# Designing a minibinder against a staphylococcal MarR family regulator

This site poses a problem of mixed chemistry. Its helices expose aliphatic and aromatic side chains among polar and charged ones, so a binder must cover greasy surface without stranding a charge. The target is a MarR family winged helix-turn-helix transcriptional regulator from Staphylococcus, and the binder has 65 residues. Nothing here is measured in a lab: all structures and outcomes are computed predictions.

Target sequence: MKRDNQSLNKEFYFNLYNVQRNISRYFTNINLKEFDITYPQFLVLNILWQENTTNVKTIVNSLGLDTGTISPLLKRMENKGLIKRQRSDLDQREVFLYLTEKSIEIANSLDNVINENKAIASLSDSEIKEMNKLLLKILEDK

Starting binder: PRNILSKERFELNLNLWRAQVKIAQASDLYEKYFGGAFDDDDDDDFDFDEAFKKFFPDLFRRLDQ

In silico complex, binder last:
């Protein structure tokens, strides 16, 4: 019966939303109380912490948000002193993002308090890799 | 001594975020599956507006700024 397949899909999307919400709430509570950082700002910072620099195109693709949403997000982060923006001389209109002393200090402080995401601490590394594989399959929208 | 999250565990955070955004962008699918689940209720434990406000602060910017 097709009814069971539709219930499974609905339950899957609801569970996916709840997992994402729980992860976001975990980091928001830590970041909101200490550093005044929202979860999407934390995601941008984490990209920069791992890669040192990135461009706006990478942030758009990584977060899956449109440019109309990303530009105000980055502007607010710049006004908070979390990032610097610099226009590229090589590519017209390409804007690169850099960490600031403030955001580097935040990373050091968070490293002392947070070592792993406890919202998914029950998953093994192999389960994390398998989940990422499945999520990427969904994200590619074949 | 490690980063805040391992690369793979941060990728999971990113991929879960992107999957949720993709679902929201497919508005007929999003409303059909998530809106219907909460149509009849005052379920204070699940607050789409509050969740979106935290995920997309620029979309719910207040006028008093």
């Amino acid at each position: 019966m097709k009814r069971d397949n539709q219930s499974l899909n609905k339950e899957f999307y609801f569970n996916l939303y709840n997992v994402q919400r729980n992860i976001s709430r975990y980091f928001t509570n830590i970041n909101l109380k200490e550093f005044d950082i929202t979860y999407p700002q934390f995601l941008v910072l984490n990209i920069l912490w791992q890669e040192n620099t990135t461009n706006v195109k990478t942030i758009v693709n990584s977060l899956g948000l449109d440019t109309g949403t990303i530009s105000p997000l980055l502007k607010r982060m710049e006004n908070k002193g979390l990032i610097k923006r610099q226009r590229s001389d090589l590519d017209q209109r390409e804007v690169f993002l850099y960490l600031t002393e403030k955001s580097i200090e935040i990373a050091n402080s968070l490293d002392n308090v947070i070592n792993e995401n406890k919202a998914i601490a029950s998953l093994s590394d192999s389960e994390i890799k398998e989940m990422n594989k499945l999520l990427l399959k969904i994200l590619e929208d074949k | 001594p490690r980063n805040i999250l391992s690369k793979e565990r941060f990728e999971l955070n990113l991929n879960l975020w992107r999957a949720q955004v993709k679902i929201a962008q497919a508005s007929d699918l999003y409303e059909k599956y998530f809106g219907g689940a909460f149509d009849d209720d005052d379920d204070d434990d699940f607050d789409f507006d509050e969740a979106f406000k935290k995920f997309f602060p620029d979309l719910f910017r207040r006028l008093d700024q």

The binder initially lays its first helix across the site. Each variant is made from, and compared with, the parent sequence, meaning the best design so far. All substitutions are in the binder.

## 1. Phe46→Tyr

Phe46→Tyr is predicted to be harmless, and the parent stays. Neither ring at this loop position keeps contact with the target, so the added hydroxyl has no partner there.

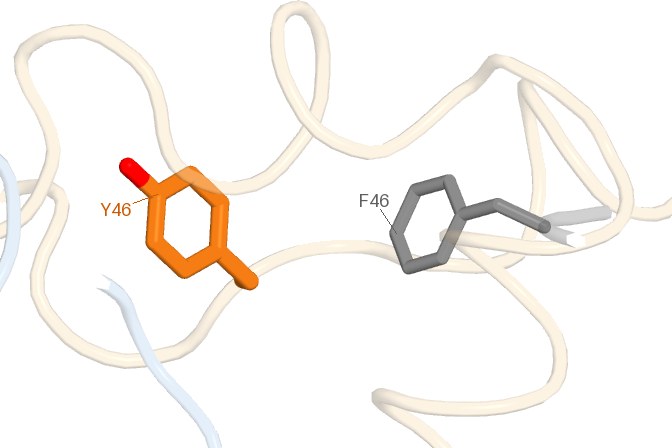
Phe46→Tyr, with the old binder overlaid on the new pose and no target residue close enough to draw; close-ups show old side chains gray, new ones orange and target residues blue. Throughout, dashed lines are the polar contacts of just the one model drawn; only those that persist from model to model count as bonds in the text.

## 2. Asp45→Gly

Predicted binding is about the same with Asp45→Gly, which is not kept. Neither residue engages the target from this loop. Elsewhere, binder Asp49 gains a salt bridge to target Arg21 while binder Ile23 loses target Tyr13.

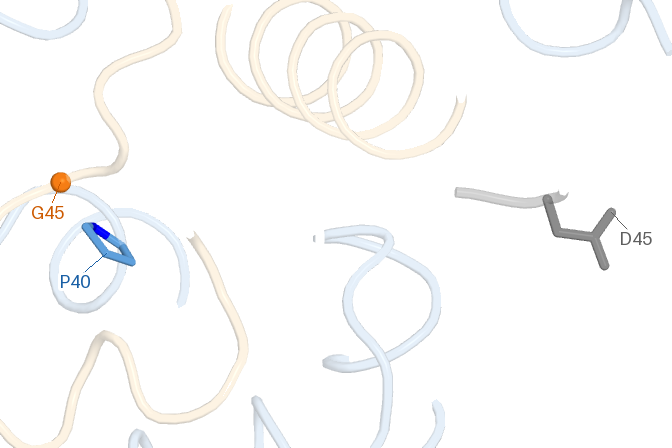
Asp45→Gly near target Pro40, with the old binder overlaid on the new pose.

## 3. Glu8→Leu and Arg9→Ser

Together, Glu8→Leu and Arg9→Ser leave predicted binding essentially unchanged, so the parent stands. In the first helix, Ser9 gives up arginine's salt bridge to target Asp125 and its hydrogen bonds to the target backbone. Leu8 extends position 8's reach from target Lys129 to Asp125 and Ile128, and binder Ser6 gains hydrogen bonds to target Glu116. Gains and losses may cancel.

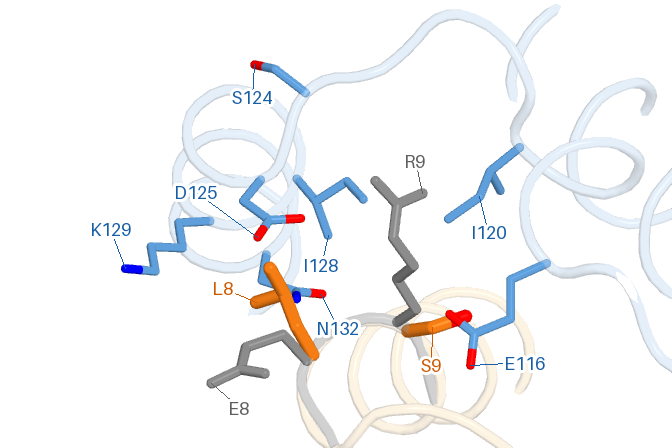
Glu8→Leu and Arg9→Ser beside target Glu116, Asp125, Ile128 and Lys129.

## 4. Leu29→Met and Phe46→Met

The pair Leu29→Met and Phe46→Met is predicted to be harmless and is not carried forward. Both positions, one in the second helix and one in a loop, stay off the target before and after.

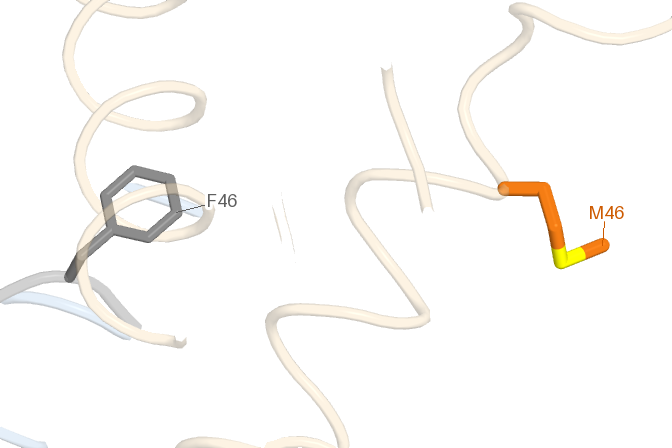
Phe46→Met, with the old binder overlaid on the new pose and no target residue close enough to draw.

## 5. Phe34→Trp

Phe34→Trp has no clear predicted effect, and the parent is retained. The phenylalanine in the second helix has no lasting target contact, and the larger indole only grazes target Leu65.

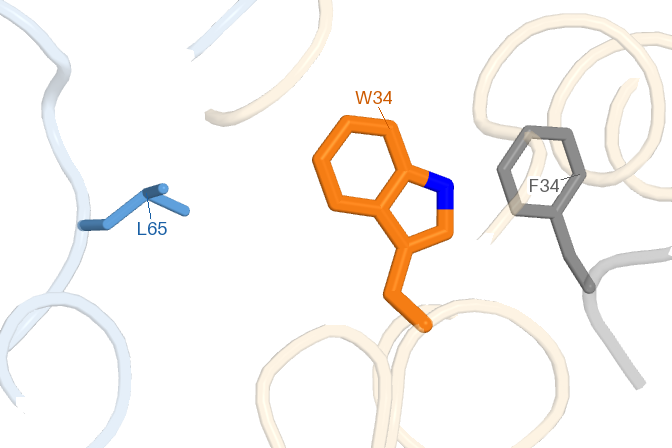
Phe34→Trp near target Leu65, with the old binder overlaid on the new pose.

## 6. Pro1→Gln and Glu8→Ser

Pro1→Gln with Glu8→Ser is predicted to improve binding, and this becomes the parent sequence. Unlike proline, the terminal glutamine brushes target Trp49, Gln50 and Asn52. Ser8 loses glutamate's contact with target Lys129 but keeps the backbone hydrogen bond to target Asn132. Farther away, binder Ala37 settles against target Thr69, and binder Phe38 against target Asp66 and Gly68. These distant contacts may contribute, and neither substitution can be credited alone.

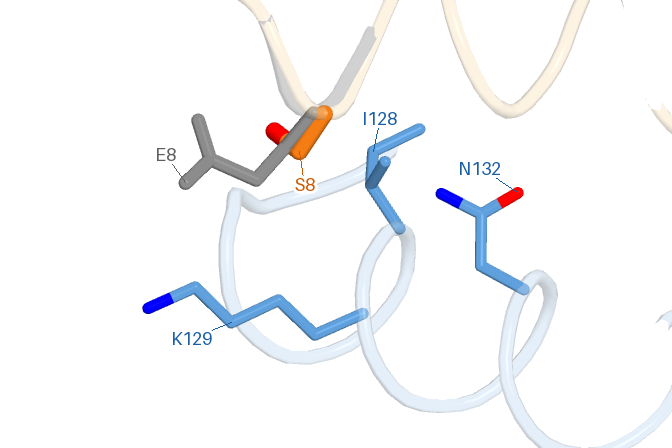
Glu8→Ser beside target Ile128, Lys129 and Asn132.

## 7. Ala19→Leu

Ala19→Leu is predicted to impair binding and is dropped. In the first helix, alanine lightly touches target Leu16, Leu135 and Leu139, whereas leucine presses against target Tyr13, Leu16 and Leu139. Although the chemistry matches, binder Ile23 loses Tyr13, and binder Ala37 and Phe38 also lose contacts. The extra bulk may displace neighboring residues.

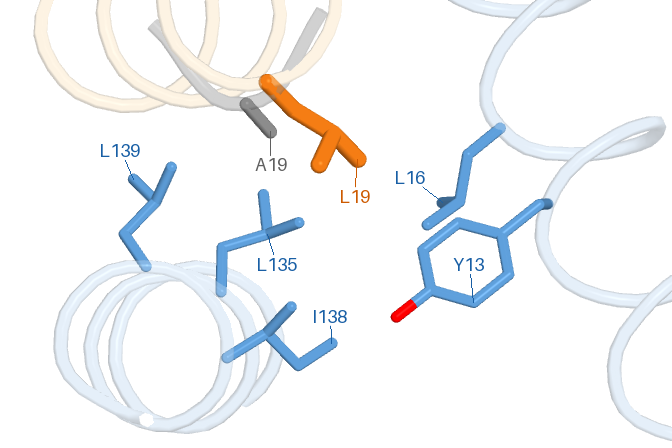
Ala19→Leu among target Tyr13, Leu16, Leu135 and Leu139.

## 8. Phe38→Lys

Predicted binding is greatly impaired by Phe38→Lys, so phenylalanine stays. Its ring, in the second helix, covers target Asp66, Gly68 and Thr69. Lysine finds no lasting partner, even though it could in principle pair with the aspartate. This patch seems to favor a flat nonpolar face over a flexible cation.

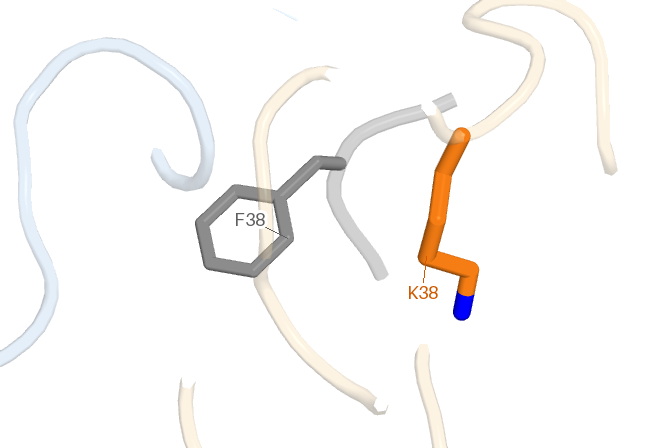
Phe38→Lys, with the old binder overlaid on the new pose and no target residue close enough to draw.

## 9. Phe52→Ile

Phe52→Ile is predicted to be harmful and is discarded. Isoleucine in the third helix actually meets target Tyr17 more fully than phenylalanine does, so local contact does not explain the result. The cost may be indirect, since binder Gln25 loses its hydrogen bond to the backbone of target Gly64.

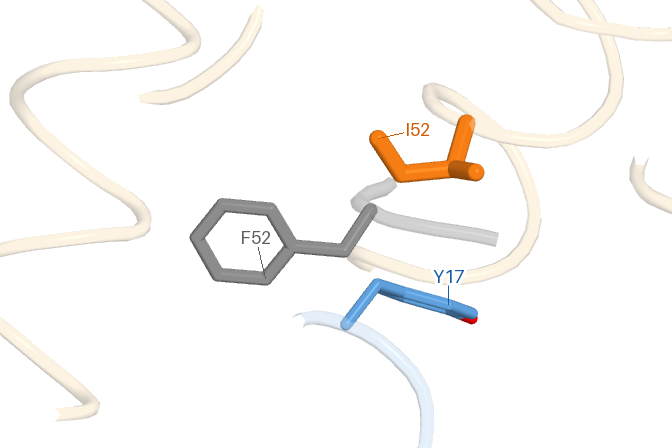
Phe52→Ile beside target Tyr17, with the old binder overlaid on the new pose.

## 10. Asn3→Phe and Asp43→Glu

Combining Asn3→Phe and Asp43→Glu is predicted to be very harmful, and neither is kept. Both lie in loops. Phe3 trades a slight contact with target Asp111 for packing against target Trp49 and Gln50. Glu43 preserves the charge but loses the backbone hydrogen bond to target Arg76. Binder Gln25, Ala37 and Phe38 also lose contacts, and the damage cannot be assigned to either substitution.

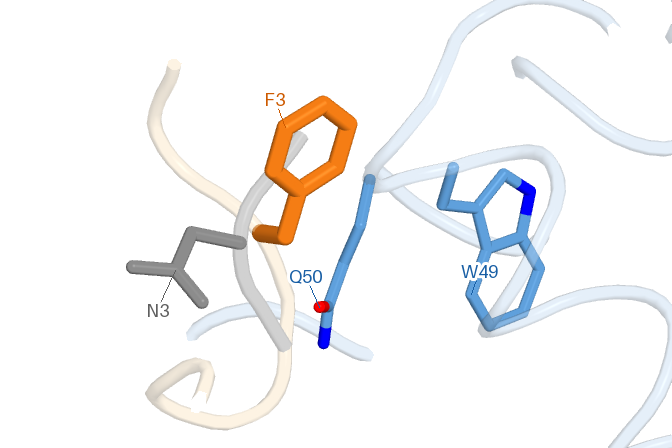
Asn3→Phe beside target Trp49 and Gln50.

## 11. Gln1→Leu, Ser8→Glu and Ile23→Phe

Gln1→Leu, Ser8→Glu and Ile23→Phe are together predicted to impair binding, leaving the parent in place. Leu1 lies against target Trp49 and Leu99, and Glu8 regains target Lys129. In the first helix, however, Phe23 loses isoleucine's contact with target Tyr13, while binder Lys22 and Gln25 lose hydrogen bonds to the target backbone. A poor fit for the ring is plausible but not isolated.

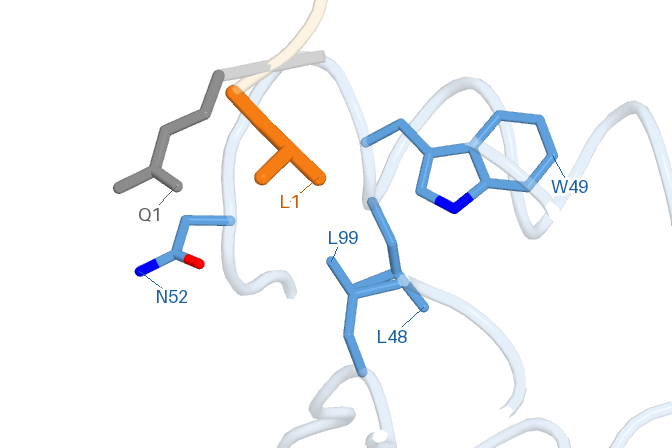
Gln1→Leu near target Trp49, Asn52 and Leu99.

## 12. Phe48→Glu

Phe48→Glu is predicted to be harmful and is set aside. From the third helix, phenylalanine rests against target Pro40, Leu65 and Thr69, while glutamate only skims Pro40. A carboxylate is costly to strip of water and probably suits this largely nonpolar patch poorly.

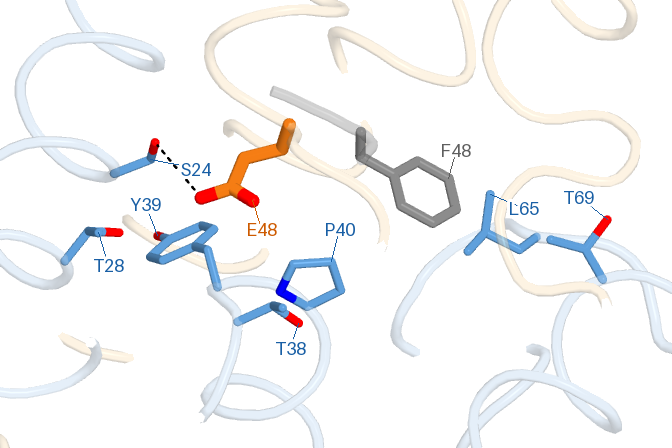
Phe48→Glu near target Pro40, Leu65 and Thr69.

## 13. Leu5→Glu, Glu11→Lys and Asp49→Gly

With Leu5→Glu, Glu11→Lys and Asp49→Gly, predicted binding is severely impaired, and the parent remains. Leu5, in the opening loop, contacts target Phe27 and Asn117, whereas Glu5 ends up beside target Asp125, where the negative charges should repel. Lys11 leans more on target Asn132, and Gly49 swaps a faint contact with target Ser24 for one with Tyr17.

The binder also repositions, and its Ile4 leaves target Trp49, Ala107 and Ile114. Charging a hydrophobic anchor is a likely cause, though glycine could also loosen the third helix.

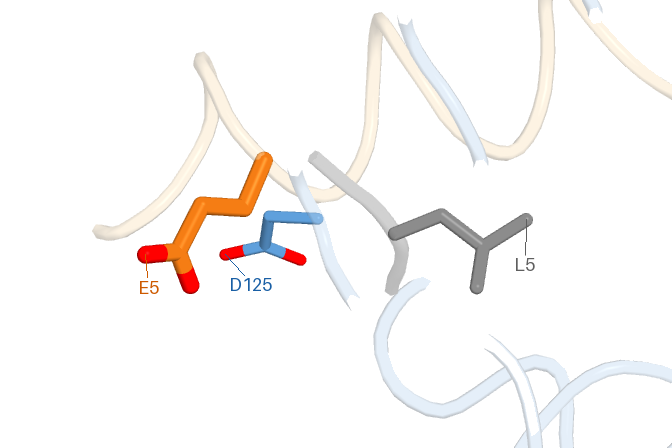
Leu5→Glu beside target Asp125, with the old binder overlaid on the new pose.

## 14. Phe56→Trp

Phe56→Trp is predicted to improve binding and is carried into the parent sequence. Phenylalanine in the third helix contacts target Tyr17, while tryptophan spans both Tyr13 and Tyr17. The broader aromatic surface probably explains the gain, which comes despite binder Asp45 losing a salt bridge to target Arg76.

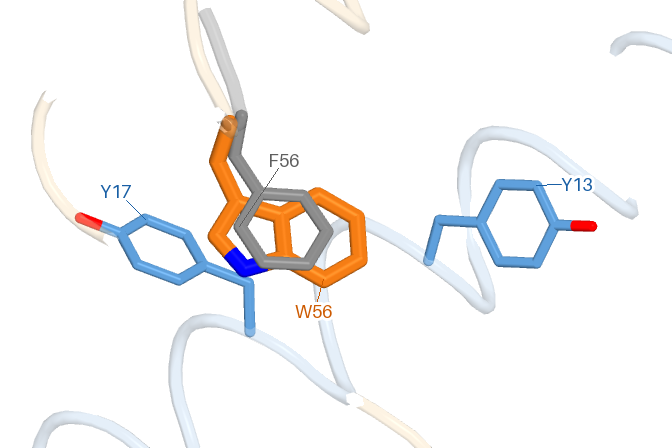
Phe56→Trp against target Tyr13 and Tyr17.

## 15. Asn3→His, Asn13→Leu and Asp39→Ser

The combination of Asn3→His, Asn13→Leu and Asp39→Ser is predicted to be helpful and becomes the parent. In the first helix, Asn13 only loosely touches its largely hydrophobic surroundings, whereas Leu13 nestles against target Ile23, Phe27 and Ile120. The loop substitutions alter less: His3 still grazes target Asp111, and Ser39 retains the backbone hydrogen bond to target Arg76. Replacing a polar amide in a greasy pocket is the likeliest explanation, although it is not tested alone.

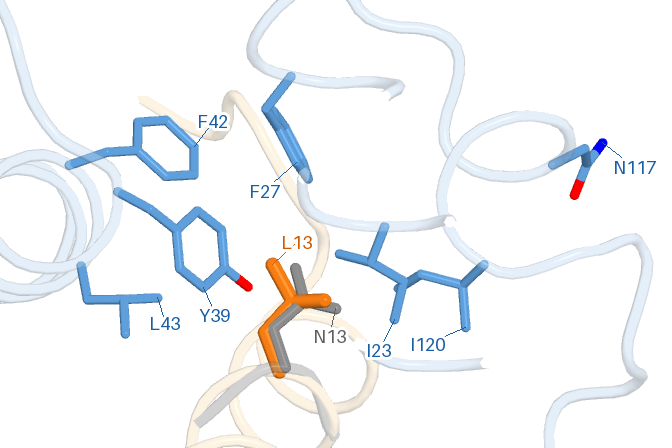
Asn13→Leu among target Ile23, Phe27, Tyr39 and Ile120.

## 16. Phe10→Leu, Glu11→Ser and Asp45→Lys

Phe10→Leu, Glu11→Ser and Asp45→Lys are jointly predicted to impair binding greatly and are not kept. In the first helix, Leu10 holds target Asn46, Ile47 and Gln50 but loses Leu43, and Ser11 makes less contact with target Asn132. Asp45, detached in variant 2, now has a hydrogen bond to target Gln41 and a salt bridge to target Lys80. Lysine loses both, though it escapes the negative charge of target Asp36. Any of these losses could contribute.

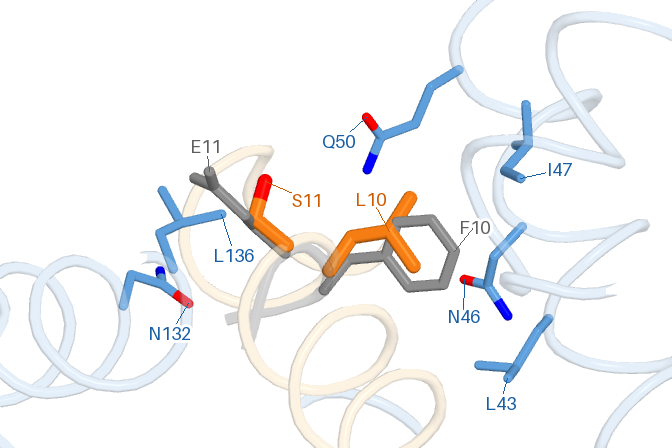
Phe10→Leu and Glu11→Ser near target Leu43, Asn46, Ile47, Gln50 and Asn132.

## 17. Phe10→Tyr, Leu16→Tyr and Phe48→Leu

The set of Phe10→Tyr, Leu16→Tyr and Phe48→Leu is predicted to be very harmful, so the parent stands. Tyr10 trades packing against target Leu43 for hydrogen bonds to the backbone of Leu43 and Ile47. Tyr16 adds target Leu16, Val19 and Met131 to the existing Leu135 contact, and Leu48 keeps target Pro40 and Leu65. These contacts do not readily explain the decline, although burying hydroxyls or crowding the first helix could be costly.

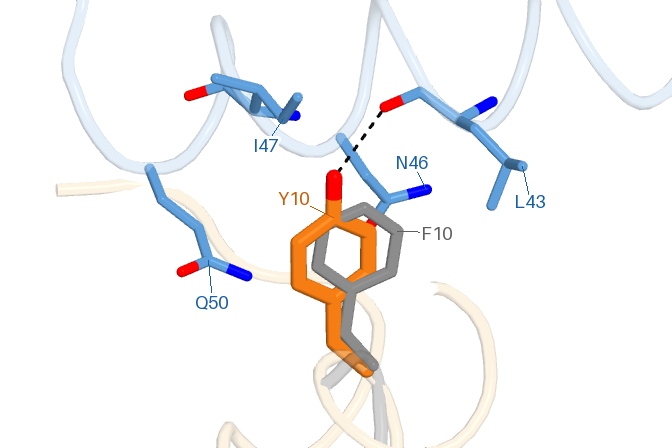
Phe10→Tyr beside target Leu43, Asn46, Ile47 and Gln50.

## The resulting design

Variant 15 is the best overall, with a confidently modelled interface and much better predicted binding than the start. It carries Pro1→Gln, Asn3→His, Glu8→Ser, Asn13→Leu, Asp39→Ser and Phe56→Trp.

Final binder: QRHILSKSRFELLLNLWRAQVKIAQASDLYEKYFGGAFSDDDDDDFDFDEAFKKFWPDLFRRLDQ

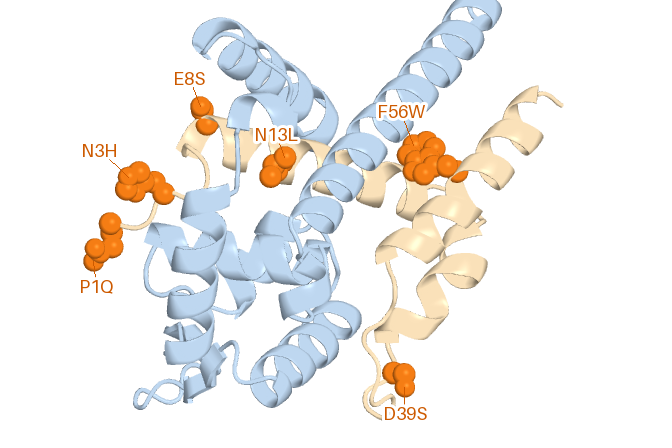
The whole final complex, with the target pale blue, the binder pale orange and side chains that differ from the start as orange spheres.

## What this target wants from a binder

The predictions favor a hydrophobic face along the binder's opening loop and first helix. Ile4 covers target Trp49, Leu5 and Leu13 meet target Phe27, and Phe10 and Trp17 share target Leu43. Polar residues line this face, with Arg9 pairing with target Glu116 and Asp125, Asn15 with target Asn132, and Lys22 with target Asp141. Much of this is inferred from contacts or combined substitutions, and Arg9 appears replaceable, at least alongside Leu8.

Single substitutions give the clearest guidance. They favor phenylalanine at binder position 38 over target Gly68 and Thr69, phenylalanine at 48 against target Pro40 and Leu65, and tryptophan at 56 across target Tyr13 and Tyr17. They also favor a small alanine at 19 and phenylalanine over isoleucine at 52. Positions 29, 34 and 46 tolerate the hydrophobic alternatives tried.

The predictions argue against charges at 38, 48 and probably 5, and against extra bulk at 19 that may gain local contact at its neighbors' expense.